On the target, the surface at issue is a short, mostly nonpolar stretch: a helix carrying Gly74, Leu75, Ala77 and Ser78, a loop with Gly79, Met80 and Asn81, and a following helix that presents Val84, Lys87 and Met88. Glu71, in the loop before the first helix, puts a negative charge at its edge. The target is a DUF2293 domain-containing protein from Methylosinus, and the binder is a 76-residue helical minibinder.

Target sequence: MADSTNLRSTDRSRFKIPQVLKHMRLHHPNCPSKHRGAIVARVAGRAWIEANIGKAVGITMDCYVRHTLTEYEGLLASGMNRDVARKMVKSKVDETIASWAPAPAS

Starting binder sequence: MSEEEKRREAKKALKNIVKIAKKGGGFSEKTVDIMRSVIKFFRDIDIREILDEVAEEIEDESLKEEFRRIAEELLQ

A model of the two together, with the target as the first chain:
């Protein structure tokens, strides 16, 4: 009993808080608990189109770090072009997220 | 970005940073951090020339001097 409208109406994914938290602890264990809690809540609080949990966490973490942990909002407030502002903070976003990755296994 | 585009964007950003500082009665730590990011990002052009151009456009002498002092600190 396949219905094409069911496929379109069910192509969104939701991720539950414990599921997202497990993903964060496995892949981003050094993320401070304050930031982890905020990121987990944002991922779990919305439906995701064509995204697995890794993509949803990655997108959310990137956005969270850029808007909360860099000068990005201040650059926009100063009238900076959006694309330039994103480029200006890109390395800080990437370095911050990378700093949350697990230590190399011995 | 071409060098001309980089110079235009850098000058625009620095002029807006000065405007923010003027409204705020000086350069806050947040504003200095923004200025640091601009200078760092555009260091592959003659950012000293851009800083001098922006400083010369500042009418308020106290604000101009504060801008020049911060720029010198950030260029080190």

Every structure and every ranking described here was computed by a structure prediction model; nothing was measured in a laboratory. The model could not place the starting design on the target with confidence, so the contacts its side chains made at the outset are unknown.

The first variant carried Glu9→Pro + Asn16→Asp, both in the binder's first helix, where neither original residue had a dependable contact. It came out behind the starting design in the prediction, and still without a trustworthy placement. Proline fits poorly inside a helix, which may have contributed, though the aspartate's added charge cannot be excluded.

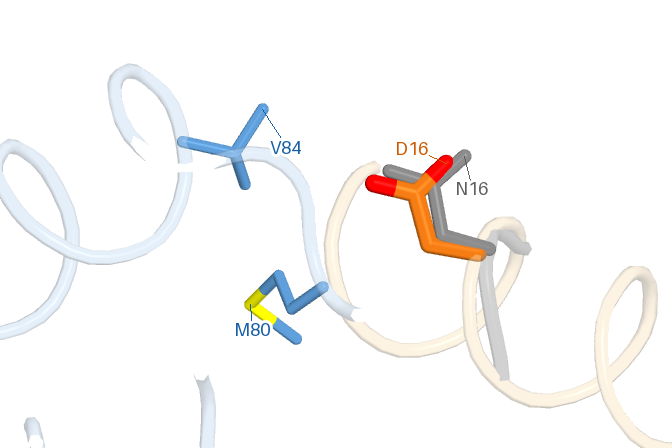
Close-up of Asn16→Asp, with the old side chain in gray, the new one in orange and the target's Met80 and Val84 in blue, the old binder being laid onto the new pose. Dashes in these pictures mark polar contacts in a single prediction; a bond that most other predictions lack is treated as absent in the text.

Next came Lys30→Ser + Ile34→Ser in the binder's second helix, again with no known contacts for the originals. The modelled interface deteriorated, and the starting design remained the current lead. Serine is smaller and more polar than isoleucine and lacks lysine's charge, but with no reliable pose neither difference can be tied to the result.

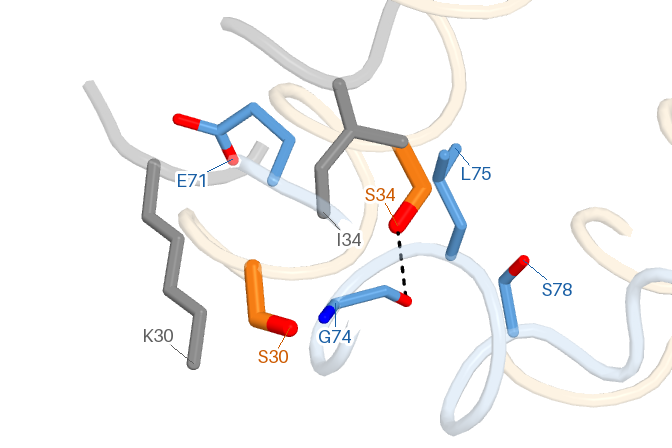
Close-up of Ile34→Ser and Lys30→Ser, with the target's Glu71, Gly74, Leu75 and Ser78.

Another variant paired Ile20→Val in the first helix with Ile34→Glu in the second. What either isoleucine had touched was unknown. This was a poorer predicted binder than the current lead, and its pose could not be trusted. The valine is a mild change; the glutamate swaps a nonpolar side chain for a charged one, which is plausibly the more costly of the two against a largely nonpolar surface.

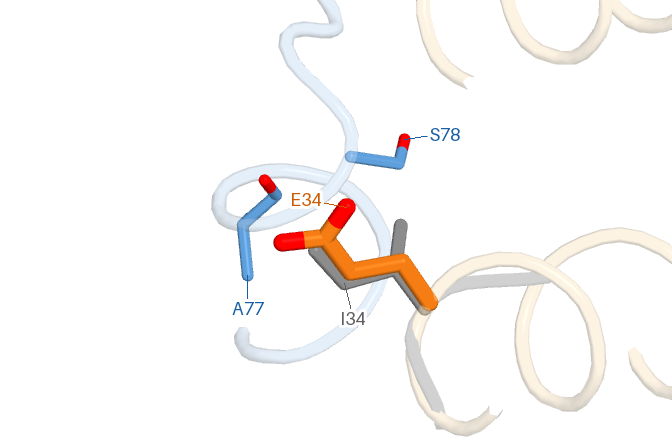
Close-up of Ile34→Glu, with the target's Ala77 and Ser78 and the old binder laid onto the new pose.

Ile34→Tyr + Val38→Phe placed two aromatic rings on the second helix, replacing aliphatic residues whose contacts were undefined. In the prediction the variant fell behind the lead. No confident contacts emerged, so the most that can be inferred is that added bulk and aromaticity did not help here.

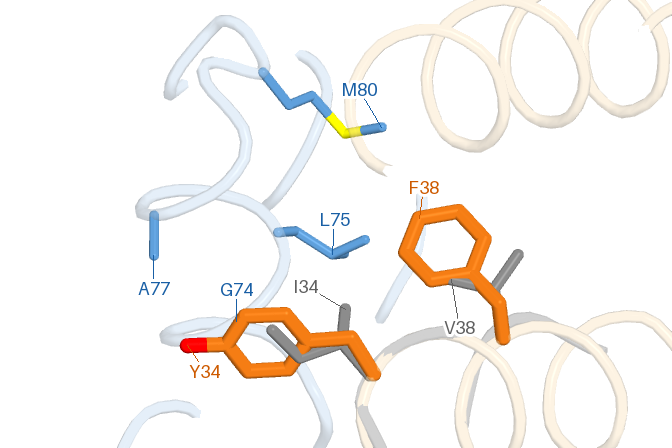
Close-up of Ile34→Tyr and Val38→Phe, with the target's Gly74, Leu75, Ala77 and Met80 and the old binder laid onto the new pose.

With Lys12→Glu + Ser37→Lys, a positive charge was replaced by a negative one in the first helix, and a positive charge was added to the second. Neither old residue had an established partner. The variant ranked below the current lead. A lysine at 37 might have been expected to attract the target's acidic Glu71, but no such contact was confidently modelled, and the pair leaves the cause open.

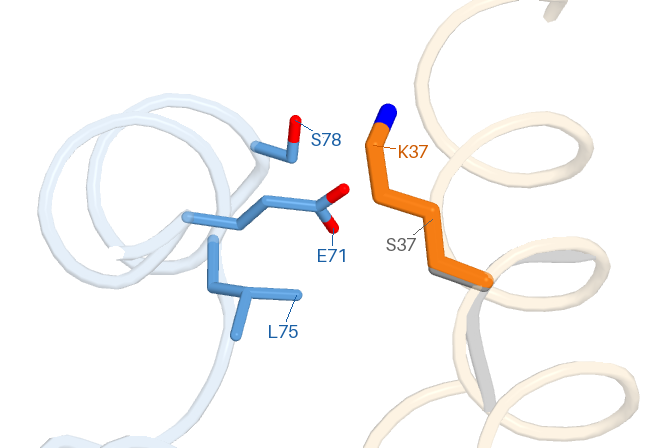
Close-up of Ser37→Lys, with the target's Glu71, Leu75 and Ser78 and the old binder laid onto the new pose.

Ser37→Asn + Val38→Tyr changed two neighbors in the second helix, both without known contacts. The result was a poorer predicted binder, and the lead stood. Both new side chains are larger, and tyrosine is more polar than valine; with no dependable pose, the contacts do not say which mattered.

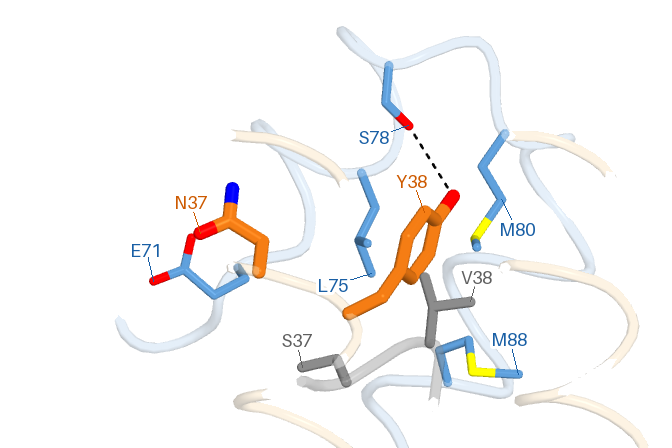
Close-up of Val38→Tyr and Ser37→Asn, with the target's Glu71, Leu75, Ser78, Met80 and Met88.

The variant Ile34→Leu + Ser37→Gly kept a nonpolar residue at 34 and removed the side chain at 37. Here too the old contacts were unknown. The modelled interface was worse than the lead's, with no reliable placement. Glycine loosens helices, a possible reason, although the leucine was never tested apart from it.

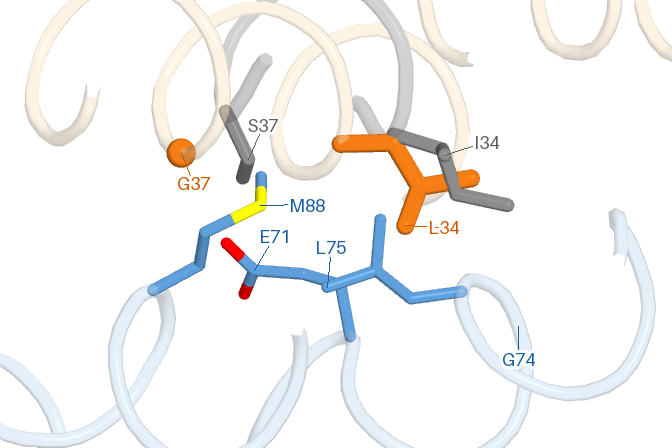
Close-up of Ile34→Leu and Ser37→Gly, with the target's Glu71, Gly74, Leu75 and Met88.

Asp33→Glu + Phe41→Tyr were conservative mutations in the second helix, at positions with no assigned contacts. The prediction put this variant about level with the current lead, which was kept. It did give a readable pose: the binder's Tyr41 lay against the target's Val84 and Met88, while its Glu33 only grazed Glu71. Two negative charges facing each other offer little attraction, which may be part of why the new contacts brought no gain.

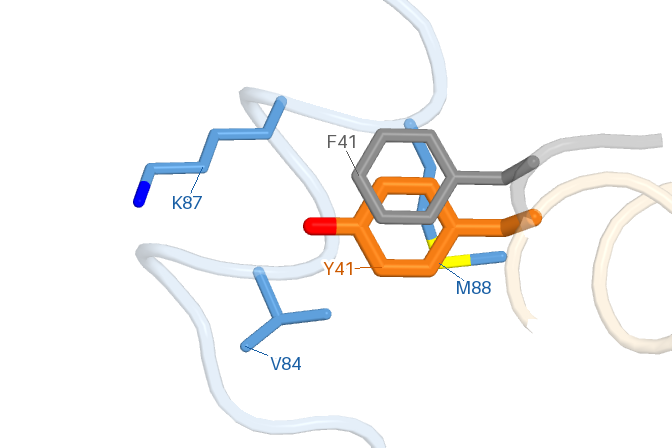
Close-up of Phe41→Tyr, with the target's Val84, Lys87 and Met88.

Glu9→Tyr + Ala13→Ser altered the first helix, where the glutamate and alanine had no dependable contacts. This variant came out far ahead in the prediction and became the current lead, so both mutations were carried forward. Tyr9 now rested on the target's Met80, Asn81 and Val84, and Ser13 hydrogen-bonded to Ser78. An aromatic ring suits that nonpolar patch better than a charged glutamate does, a likely reason, but the two mutations arrived together and share the credit.

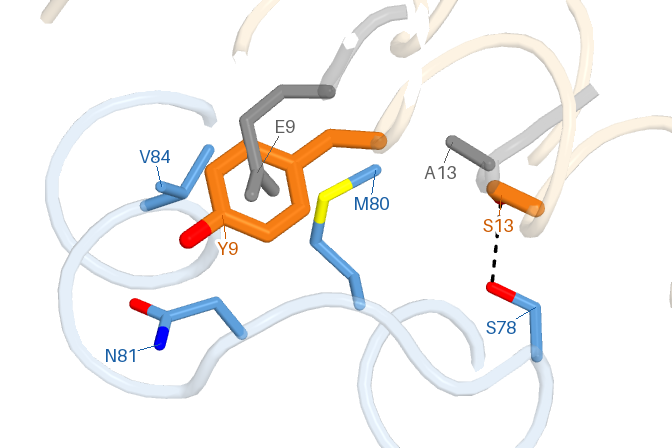
Close-up of Glu9→Tyr and Ala13→Ser, with the target's Ser78, Met80, Asn81 and Val84.

From this lead, Tyr9→Ile + Asn16→Gln was tried. Tyr9 covered Met80, Asn81 and Val84, while the side chain of Asn16, also in the first helix, hydrogen-bonded to the backbone of the target's Ser78. The variant was a far poorer predicted binder, and the confident pose vanished. Isoleucine is nonpolar but has no ring, and glutamine is longer than asparagine; either loss of fit could be responsible.

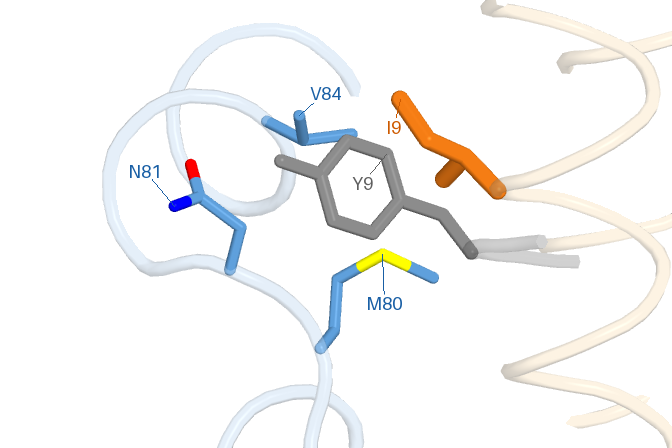
Close-up of Tyr9→Ile, with the target's Met80, Asn81 and Val84.

Met1→Ser + Phe42→Leu touched both ends of the nonpolar contact. Met1, in the binder's leading loop, lay on the target's Val84, and Phe42, in the second helix, on Met80 and Met88. The modelled interface deteriorated sharply, and no trustworthy contacts remained. The variant had less nonpolar surface to offer these residues, a probable cause that cannot be divided between the two mutations.

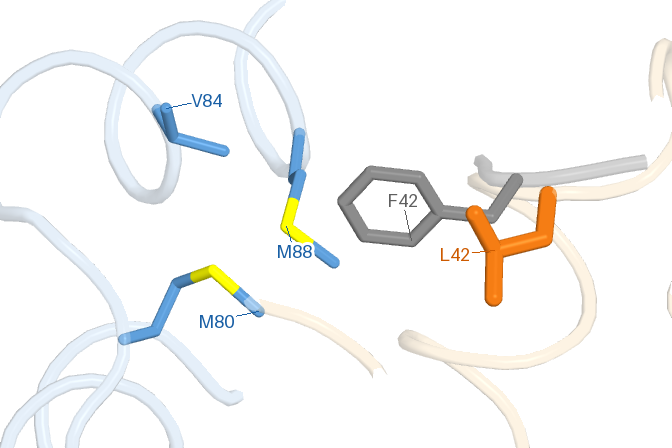
Close-up of Phe42→Leu, with the target's Met80, Val84 and Met88.

In Met1→Ala + Asp33→Ser, the methionine again gave up its place on Val84, and Asp33 had made only a marginal contact with the target's Glu71. The variant ranked behind the lead, though its pose survived. Ser33 gained a hydrogen bond to Glu71, but Ala1 held no steady contact, and the binder's Tyr9, Ser37 and Val38 lost their contacts with Met80, Glu71 and Met88 respectively. One new polar contact apparently did not repay those losses.

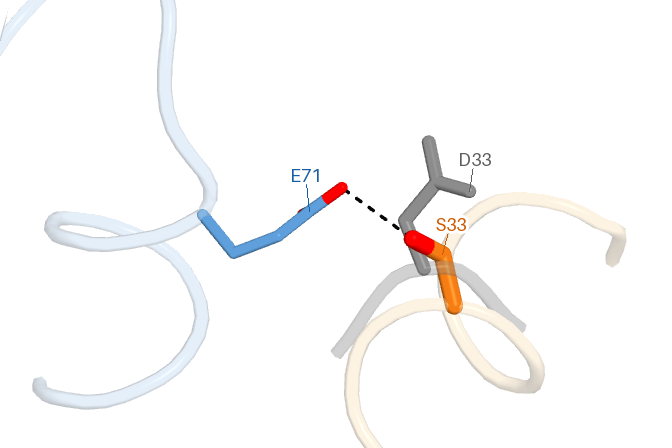
Close-up of Asp33→Ser, with the target's Glu71.

Tyr9→Asp + Ser37→Asp introduced two negative charges, one in place of the ring on Met80, Asn81 and Val84, the other where Ser37 sat against Glu71. The prediction placed this variant far behind, with no confident pose. Charge probably explains it: Asp9 would face a nonpolar patch, and Asp37 a residue of like charge.

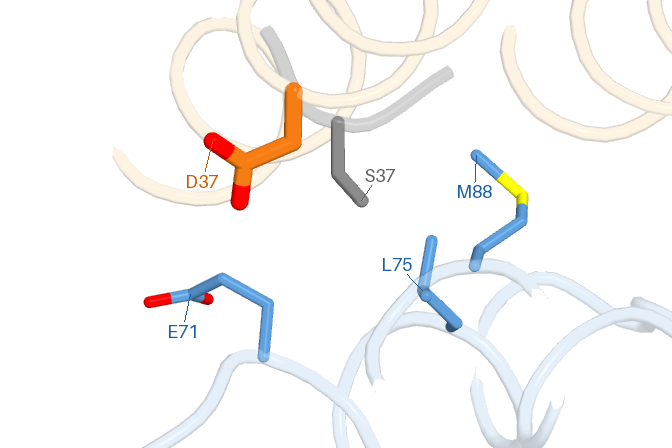
Close-up of Ser37→Asp, with the target's Glu71, Leu75 and Met88.

Asp33→Ser + Ile34→Phe changed adjacent residues: Asp33, at the margin of Glu71, and Ile34, which lay against the target's Gly74 and Leu75. The outcome was much worse than the lead, and the pose was lost. Since Ser33 had kept a pose in another pairing, the bulkier Phe34 is the likelier culprit, though this was not isolated.

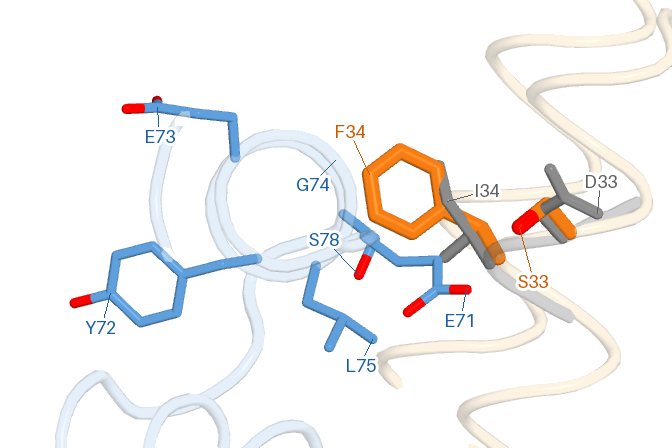
Close-up of Ile34→Phe and Asp33→Ser, with the target's Glu71, Tyr72, Glu73, Gly74, Leu75 and Ser78 and the variant laid onto the earlier design's pose.

With Asp33→Lys + Ser37→Trp, both residues bordering Glu71 were enlarged. The variant came out far behind, yet its contacts could still be read. Lys33 lay against the oppositely charged Glu71, and Trp37 reached Glu71 and Val89. Meanwhile the binder's Tyr9, Lys12 and Val38 lost Met80, Gly79 and Met88. The large tryptophan may have displaced the binder from its better contacts.

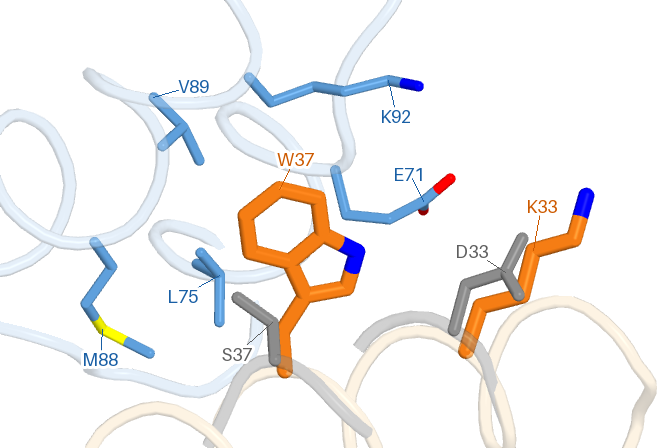
Close-up of Ser37→Trp and Asp33→Lys, with the target's Glu71, Leu75, Met88, Val89 and Lys92.

Ile34→Thr + Ser37→Ala trimmed two side chains in the second helix, Ile34 on Gly74 and Leu75 and Ser37 on Glu71. The modelled interface improved, and this variant became the current lead with both mutations retained. Thr34 and Ala37 met the same target residues as their predecessors, so the contacts do not explain the gain; smaller side chains may simply fit more comfortably.

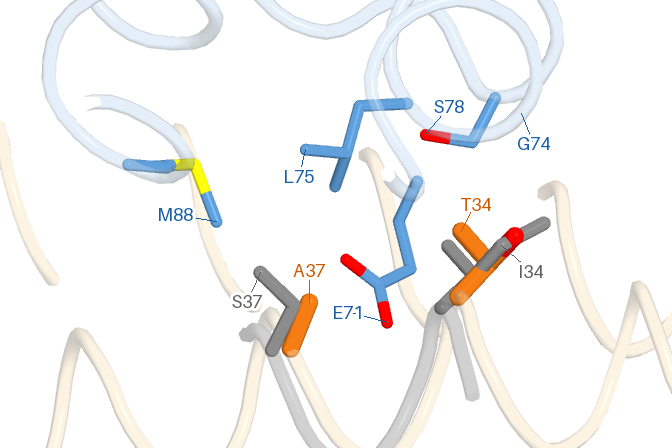
Close-up of Ile34→Thr and Ser37→Ala, with the target's Glu71, Gly74, Leu75, Ser78 and Met88.

That variant was the best design overall, predicted to be far better than the start, with a confident interface. It carried Glu9→Tyr, Ala13→Ser, Ile34→Thr and Ser37→Ala.

Final binder sequence: MSEEEKRRYAKKSLKNIVKIAKKGGGFSEKTVDTMRAVIKFFRDIDIREILDEVAEEIEDESLKEEFRRIAEELLQ

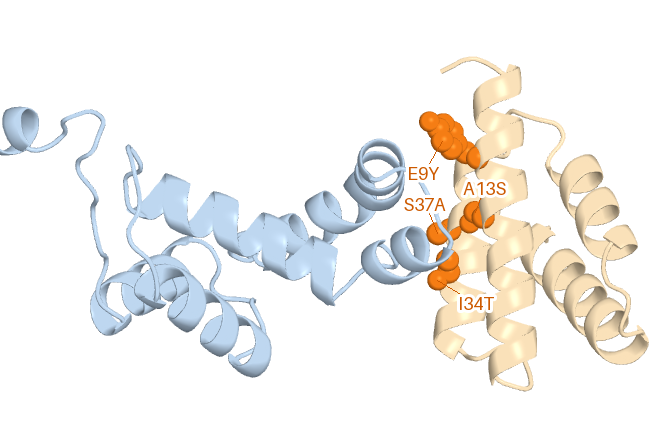
The whole final complex, with the target in pale blue, the binder in pale orange and the side chains that differ from the start as orange spheres.

For this target, the predictions favored a nonpolar core framed by a few precise polar contacts. Tyrosine at binder position 9 covered Met80, Asn81 and Val84; variants with isoleucine or aspartate there lost the pose. Met1 and Phe42 extended the nonpolar contact over Val84, Met80 and Met88, and Phe41 also lay on Met88. Shortening Met1 accompanied losses in two pairings, and Phe42→Leu shared in one of them.

Around Ser78, a small hydroxyl at 13 and asparagine at 16 were favored, although serine at 13 was tested only alongside Tyr9, and the replacements at 16 only in pairs. Beside Gly74 and Leu75, threonine at 34 did best, isoleucine was workable, and serine, leucine, glutamate, tyrosine and phenylalanine all appeared in variants that fell behind. Near Glu71, position 37 favored alanine or serine over glycine or anything larger or charged. The predictions advise against negative charge at 9 or 37, against bulk at 34 or 37, and against pursuing a contact with Glu71 from position 33 at the expense of the nonpolar core.